# Substitutions in a helical minibinder against an MSBL1 NYN domain protein

## The starting interface

The starting design was a 92-residue minibinder that rested its second and third helices against an NYN domain-containing protein from candidate division MSBL1. All structures and outcomes described here were computed, and none was checked by experiment.

Target sequence: MKQSSDRLIVILDWRIDSEGKRLMKTINFFQFGNTYYFKHYFHSRELFEELRSYYDSYEYRFKVAEKDLKGVVEKLRSYNYEVNFVDEEKVSDYAVIIDKYEKHADLLKNAVDTMEIGDEKALVMKDKVSKEEALDLGREPDEVWTARL

Starting binder sequence: GSELAELARQLRPRITAYLRRRDPDLEQLVRFLMQRYIRAAESDSPELERIRQRVARSMREVKREHQPPEELFDLYRRVDAAGRAQAARLAQ

Computed backbone of the complex, before any changes:
């Protein structure tokens, strides 16, 4: 594969704006204890193969132990990704509350984690763009939900 | 065309450059919303007011989290004023 600009086009072809500008992609790593979770669909076959061992096919997300964090982050940066770390106290910034009985399968593909209380479900979205899209169906967490998240 | 679109095109590169190294996730959100805002302005979309409100929410987050220079928000206020005017004309 040639220069990073070719990889960026392949990786981000659906993320190039209408003016043709190349966009850096940001991946949020959500920290739970000594483990980091992120959700991202890689269009680059080479990059996915390099990271495949971190993929959790049961939860449909990447799981990275702290000992592997530096190597994974460096690999992502070499493909022109930016990595952002989301601490546990910031999780509610990525959350959308929905009625759990409403159809929401399309939102789940972009959710890193979920929590159910009563008839409601919190979806922790993988990034703020995904949260913005989910707010078409749901709402911001209130203080009660924020305390639980 | 649209005064909103012209002002938003001035704002978008400034706010995204400001956010790029400060808050890349918020930068992506603001870029996403501003692109939709410009397109809605150019097409006189019935969604213009809803998009304006989402842009406003994102800019409140920018202000709360990062306290950007006043000049950046002066430009945003001009964008928002133009957006309110265009939305009002569309609502008749």
């Amino acid at each position: 594969m040639k220069q990073s600009s070719d990889r960026l086009i392949v990786i981000l072809d659906w993320r190039i704006d209408s003016e043709g500008k190349r966009l850096m992609k940001t991946i949020n790593f959500f920290q739970f204890g000594n483990t980091y979770y992120f959700k991202h669909y890689f269009h680059s076959r080479e990059l996915f193969e390099e990271l495949r061992s971190y993929y959790d096919s049961y939860e449909y997300r990447f799981k990275v132990a702290e000992k592997d964090l530096k190597g994974v982050v460096e690999k992502l940066r070499s493909y022109n990704y930016e990595v952002n770390f989301v601490d546990e106290e910031k999780v509610s910034d990525y959350a959308v509350i929905i009625d759990k009985y409403e159809k929401h399968a399309d939102l789940l593909k972009n959710a890193v984690d979920t929590m159910e209380i009563g008839d409601e479900k919190a979806l922790v979205m993988k990034d703020k763009v995904s949260k913005e899209e989910a707010l078409d169906l749901g709402r911001e967490p209130d203080e009660v939900w924020t305390a639980r998240l | 065309g649209s005064e909103l679109a012209e002002l938003a095109r001035q704002l978008r590169p400034r706010i995204t450059a400001y956010l790029r190294r400060r808050d890349p996730d918020l930068e992506q959100l603001v870029r996403f919303l501003m692109q939709r805002y410009i397109r809605a302005a150019e097409s006189d979309s019935p969604e213009l007011e809803r998009i304006r409100q989402r842009v406003a929410r994102s800019m409140r987050e920018v202000k709360r989290e990062h306290q950007p220079p006043e000049e950046l928000f002066d430009l945003y206020r001009r964008v928002d004023a133009a957006g309110r005017a265009q939305a009002a004309r569309l609502a008749q």

On binder helix 2, D25 hydrogen-bonded to target N28, Y94 and the K128 backbone. Binder L29, F32 and L33 lay along the target helix bearing K128, V129, E132 and E133. Helix 3 supplied salt bridges, from R54 to target E132 and D136, from R57 to target E140, and from E61 to target K128.

## Helices 2 and 3 along the target helix

Step 1, Q35D/R39H/R54Q, left predicted binding about the same, and the start remained the working design. Binder R54 had packed against target E132 and L135 besides forming its salt bridges, whereas neutral Q54 kept only the E132 packing. Binder D35 made no stable contact, and H39 only grazed target I9. The pose shifted, breaking the R57 bridge but letting binder Q28 and R31 hydrogen-bond to the backbone of target T26 and M24, respectively. These gains may have offset the losses.

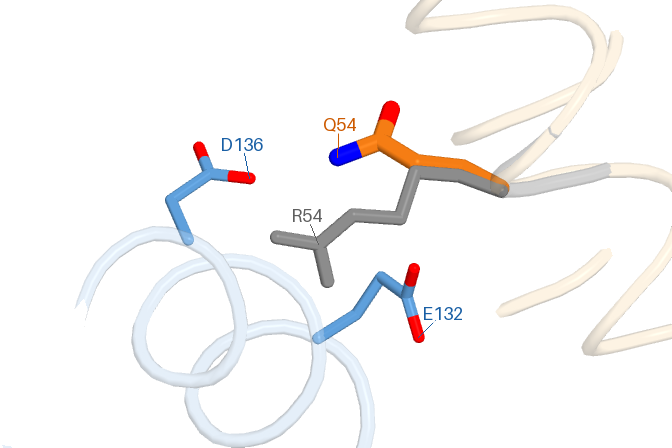
R54Q near target E132 and D136, with the old binder overlaid on the new pose, the old side chain gray, the new one orange and target residues blue. These views use one predicted model apiece and draw its polar contacts as dashes; only those that persist from model to model count as bonds in the text.

In step 2, L29V/R31L/L33Q gave a poorer predicted binder and was dropped. The variant could not be placed reliably, so its contacts are unknown. Binder L29 had packed against target K128, V129 and E132, and L33 against E132, while R31 only brushed target L23. A shorter valine and a polar glutamine plausibly weakened this nonpolar surface.

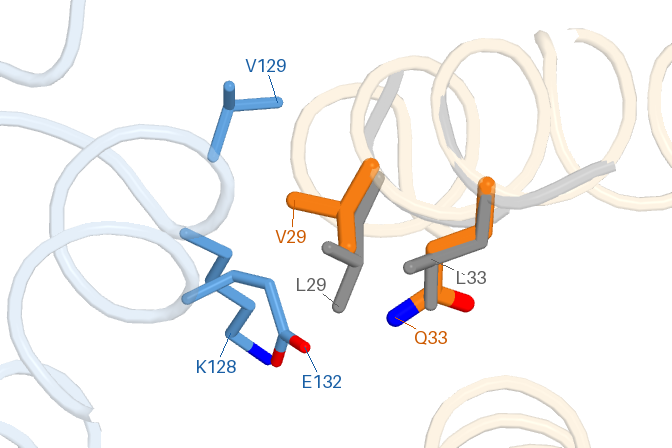
L29V and L33Q overlaid on the earlier pose, beside target K128, V129 and E132.

F32I/R54F, in step 3, produced a much poorer predicted binder with no dependable pose, and it too was discarded. Isoleucine removed the ring that had covered target V129, E132 and E133, and phenylalanine put an uncharged ring where arginine had met two target acids. Either could have been responsible.

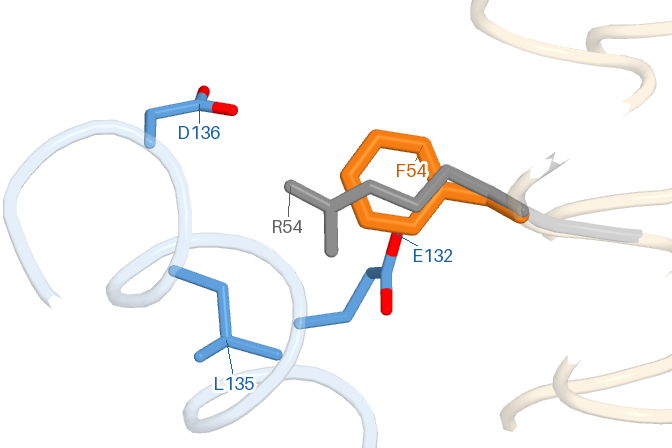
R54F overlaid on the earlier pose, beside target E132, L135 and D136.

Step 4 introduced Q35E/E61Y, with no appreciable change in predicted binding, so the working design stood. Binder position 35 still made no lasting contact. Y61 replaced the salt bridge to target K128 with packing on that lysine and hydrogen bonds to it and to target D93, apparently an even exchange.

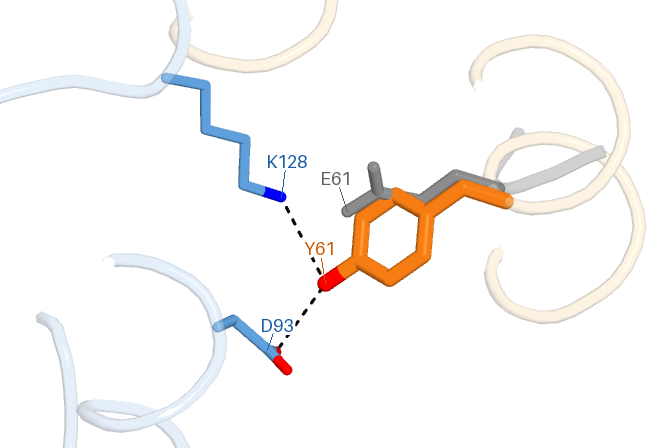
E61Y with target D93 and K128.

## Helix 2 and the adjoining loops

With R22K/P24G/F32W, step 5 yielded a much better predicted binder, which became the working design. Binder W32 met the same target residues as phenylalanine had, V129, E132 and E133, but its larger ring may cover the valine and the glutamates' carbon stems more fully. Loop position 22 stayed clear of the target. G24, at the start of helix 2, lightly touched target E82 as well as the T26 that proline had grazed. No single substitution could be credited.

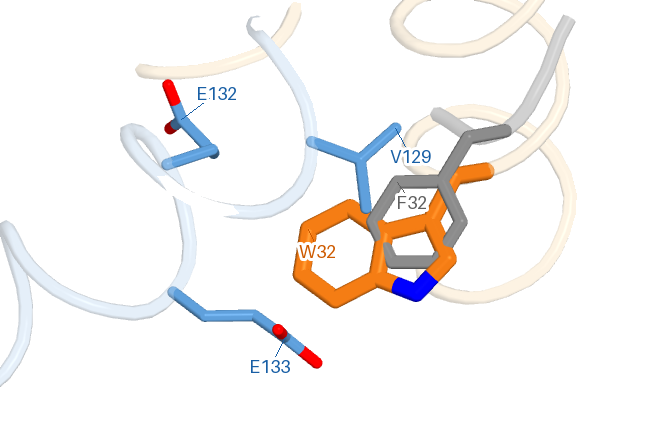
F32W against target V129, E132 and E133.

Step 6, G24P/D44N, resulted in a poorer predicted binder and was not kept. The restored proline packed against target T26 and E82 more closely than glycine had, and loop position 44 made no stable contact either way. The contacts therefore did not explain the decline. Glycine's flexibility may suit this helix end, although D44N could also have mattered.

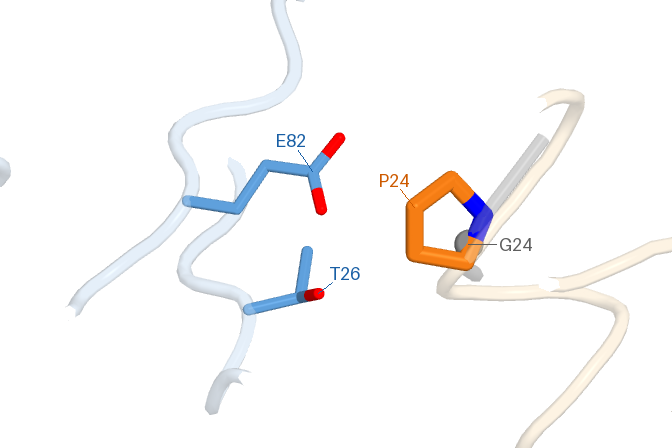
G24P beside target T26 and E82.

The D25S/L29K variant of step 7 was a far poorer predicted binder, lacked a reliable pose and was set aside. Serine is shorter than aspartate and uncharged, so it probably could not sustain the hydrogen bonds to target N28, Y94 and the K128 backbone. Lysine also brought a positive charge to a packing site next to target K128.

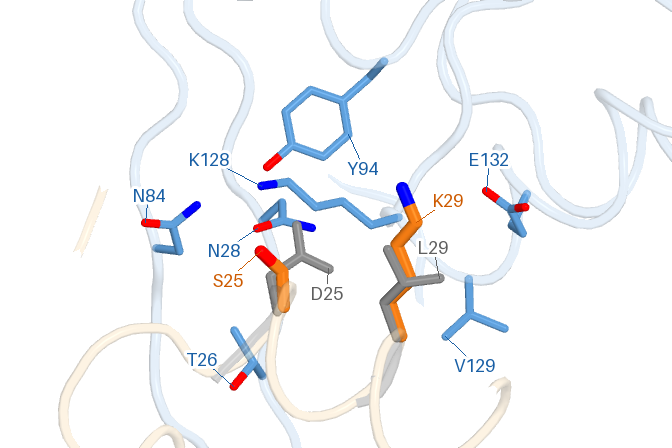
D25S and L29K overlaid on the earlier pose, among target T26, N28, N84, Y94, K128, V129 and E132.

Step 8 combined L29W/W32K/R54Y and also gave a much poorer predicted binder, leaving the working design unchanged. No pose was trustworthy. All three original side chains had packed against target E132. Tryptophan may have crowded the leucine site, while lysine removed the broad ring at 32 and tyrosine could not replace the salt bridges at 54.

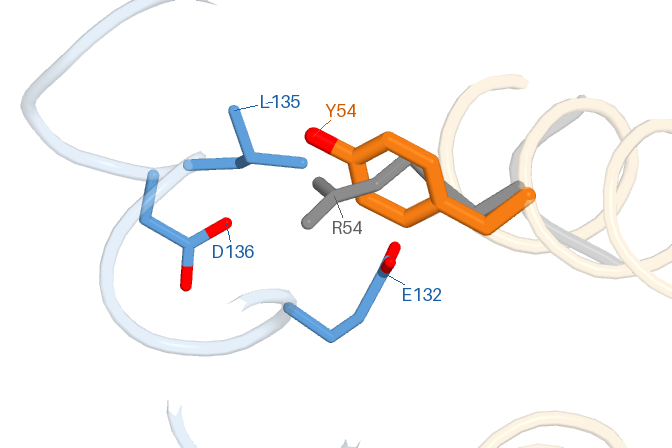
R54Y overlaid on the earlier pose, beside target E132, L135 and D136.

## Helix 1 and the polar contacts

Y18F/Q28E made step 9 a better predicted binder, and both substitutions were carried forward. Position 18, on binder helix 1, had no persistent target contact before or after. Binder Q28 had brushed target M24, K25, T26 and V129, while E28 brushed only V129. No new contact accounted for the gain, which might reflect a change within the binder itself.

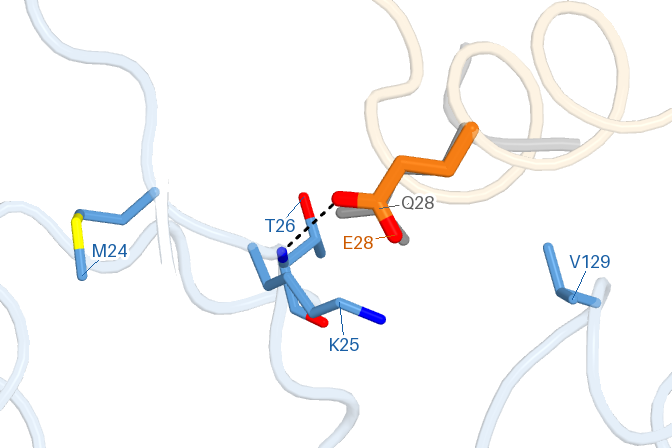
Q28E near target M24, K25, T26 and V129.

In step 10, D25E/W32Y/E61R was rejected as a much poorer predicted binder. Binder E25 kept the aspartate's hydrogen bonds and added packing on target T26 and Y94, and Y32 met the same residues as tryptophan. However, R61 turned the salt bridge with target K128 into a close pairing of positive charges, and binder L29 lost its packing on target V129. Repulsion is a likely contributor, though the longer acid or smaller ring may also have disturbed the fit.

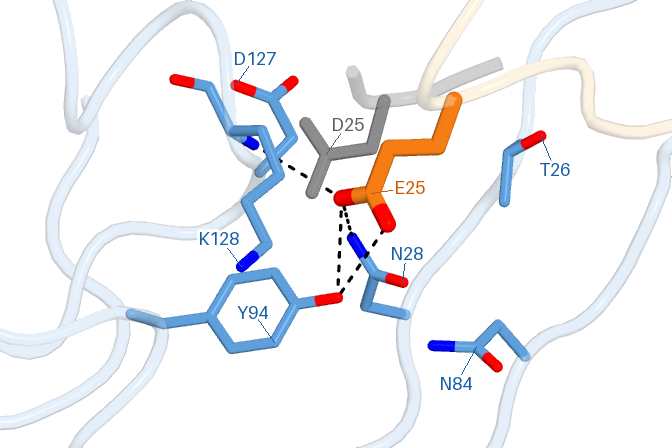
D25E among target T26, N28, N84, Y94, D127 and K128.

Step 11, D25G/E61Y, gave a far poorer predicted binder with an uncertain pose and was not adopted. E61Y had been tolerated in step 4, albeit in an earlier design, which points to D25G as the likelier cause. Glycine has no side chain to accept hydrogen bonds from target N28, Y94 or the K128 backbone.

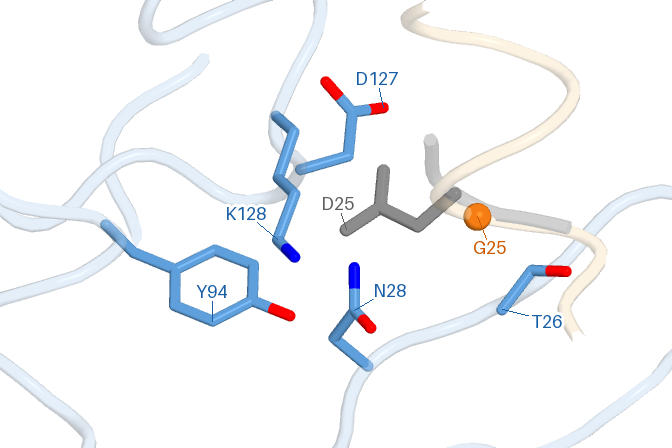
D25G beside target T26, N28, Y94, D127 and K128.

## The flanks of helix 2

A much poorer predicted binder came from L26W/R31Q in step 12, and the working design was retained. Binder W26 packed against target K128, which leucine had only grazed. Binder Q31 relieved a like-charge approach to target R15 but gave up most of the packing there. Elsewhere, binder R54 gained packing on target L135, and E61 lost its bridge to target K128. The bulky tryptophan may have disturbed that lysine's surroundings.

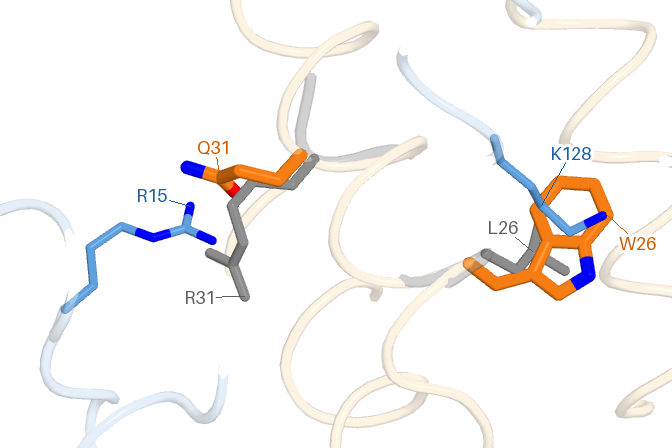
R31Q and L26W with target R15 and K128.

Step 13, E28A/D44G, delivered a better predicted binder and became the working design. Binder A28 touched target V129 as lightly as glutamate had, and G44 remained off the interface. Binder R54 even lost its bridge to target D136 and its hydrogen bond to the E132 backbone, so the contacts did not explain the gain. Alanine's preference for helices, glycine's freedom in a loop, or the removal of two negative charges near an acidic site may have helped.

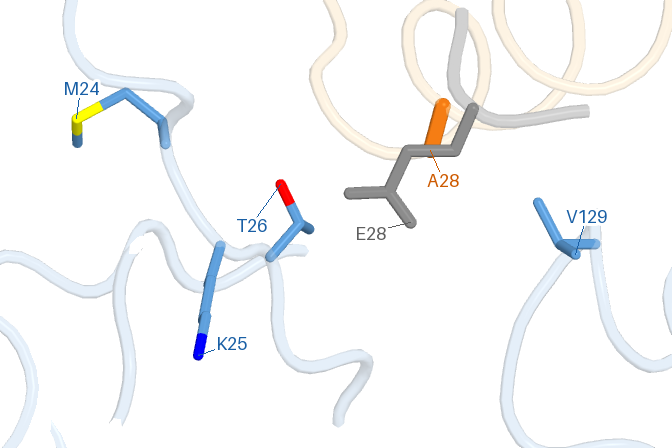
E28A near target M24, K25, T26 and V129.

R31Y/R54F, tested in step 14, was a far poorer predicted binder and was discarded without a credible pose. Binder R31 had packed on target L23, and R54 on target E132 and L135, with a salt bridge to E132. Every variant with an aromatic residue at 54 had now fared badly, whereas the glutamine variant had not. The site may need a flexible polar chain, although other substitutions always accompanied the ring.

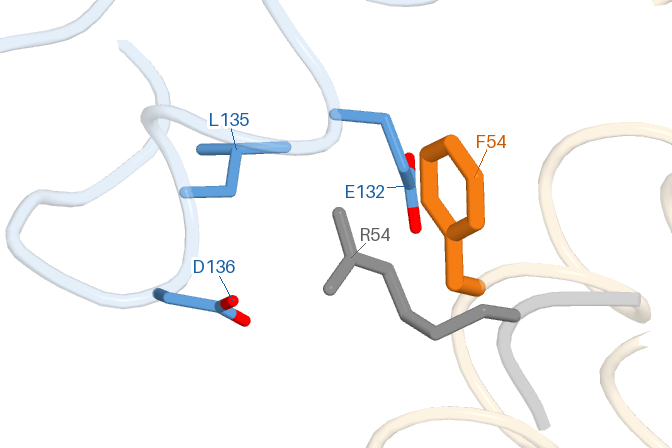
R54F overlaid on the earlier pose, next to target E132, L135 and D136.

Step 15 applied G24S/E27D/E61W, producing a much poorer predicted binder that could not be positioned with confidence and was not kept. Binder G24 had only brushed target T26 and E82, and E27 target L23, while E61 had bridged to target K128. Tryptophan lacks both glutamate's charge and the tyrosine hydroxyl seen in step 4, and aspartate is less favorable in a helix. The cause remained unresolved.

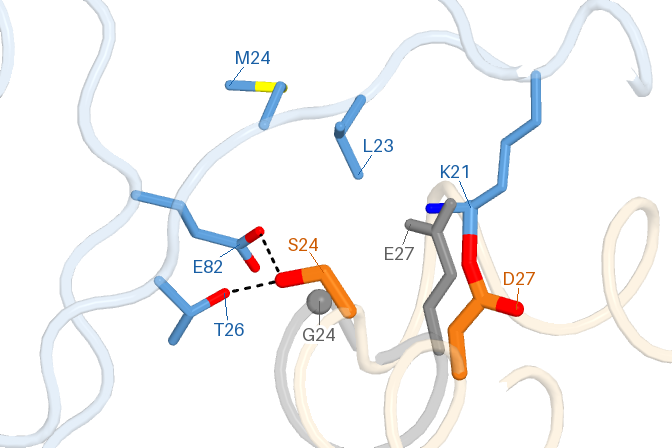
G24S and E27D near target K21, L23, M24, T26 and E82.

## What the predictions favor at this site

The best design overall came from step 13 and carried Y18F/R22K/P24G/Q28A/F32W/D44G. It was a far better predicted binder than the start, with a confidently modelled interface.

Final binder sequence: GSELAELARQLRPRITAFLRRKDGDLEALVRWLMQRYIRAAESGSPELERIRQRVARSMREVKREHQPPEELFDLYRRVDAAGRAQAARLAQ

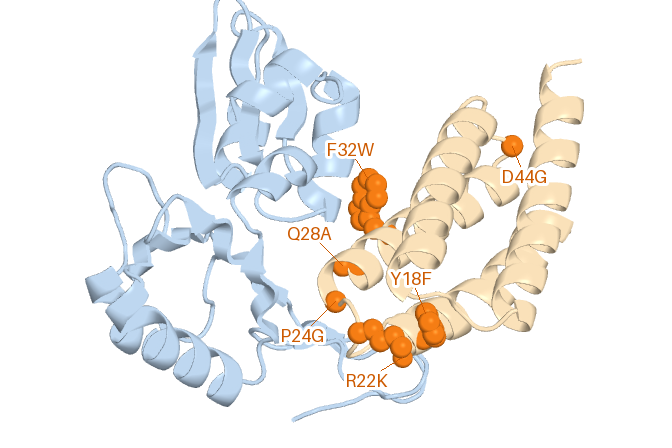
The final complex, with the target pale blue, the binder pale orange and side chains that differ from the start shown as orange spheres.

The predictions favor an aspartate at binder position 25, hydrogen-bonded to target N28, Y94 and the K128 backbone. Next to it they favor leucines at 29 and 33 and a large aromatic residue at 32, tryptophan in the best design, together covering target K128, V129, E132 and E133. Glycine at 24 and alanine at 28 suited the margins.

On helix 3, the favored arrangement has binder R50, R54 and R57 paired with target D136, E132 and E140, respectively, although not every bridge appeared essential. Binder position 61 suits a partner for target K128, either glutamate or, in one variant, tyrosine.

Because substitutions were always tested in groups, the cautions are inferences. The predictions argue against shortening binder D25, replacing L29, placing a ring at 54, or crowding target K128 with tryptophan or positive charge.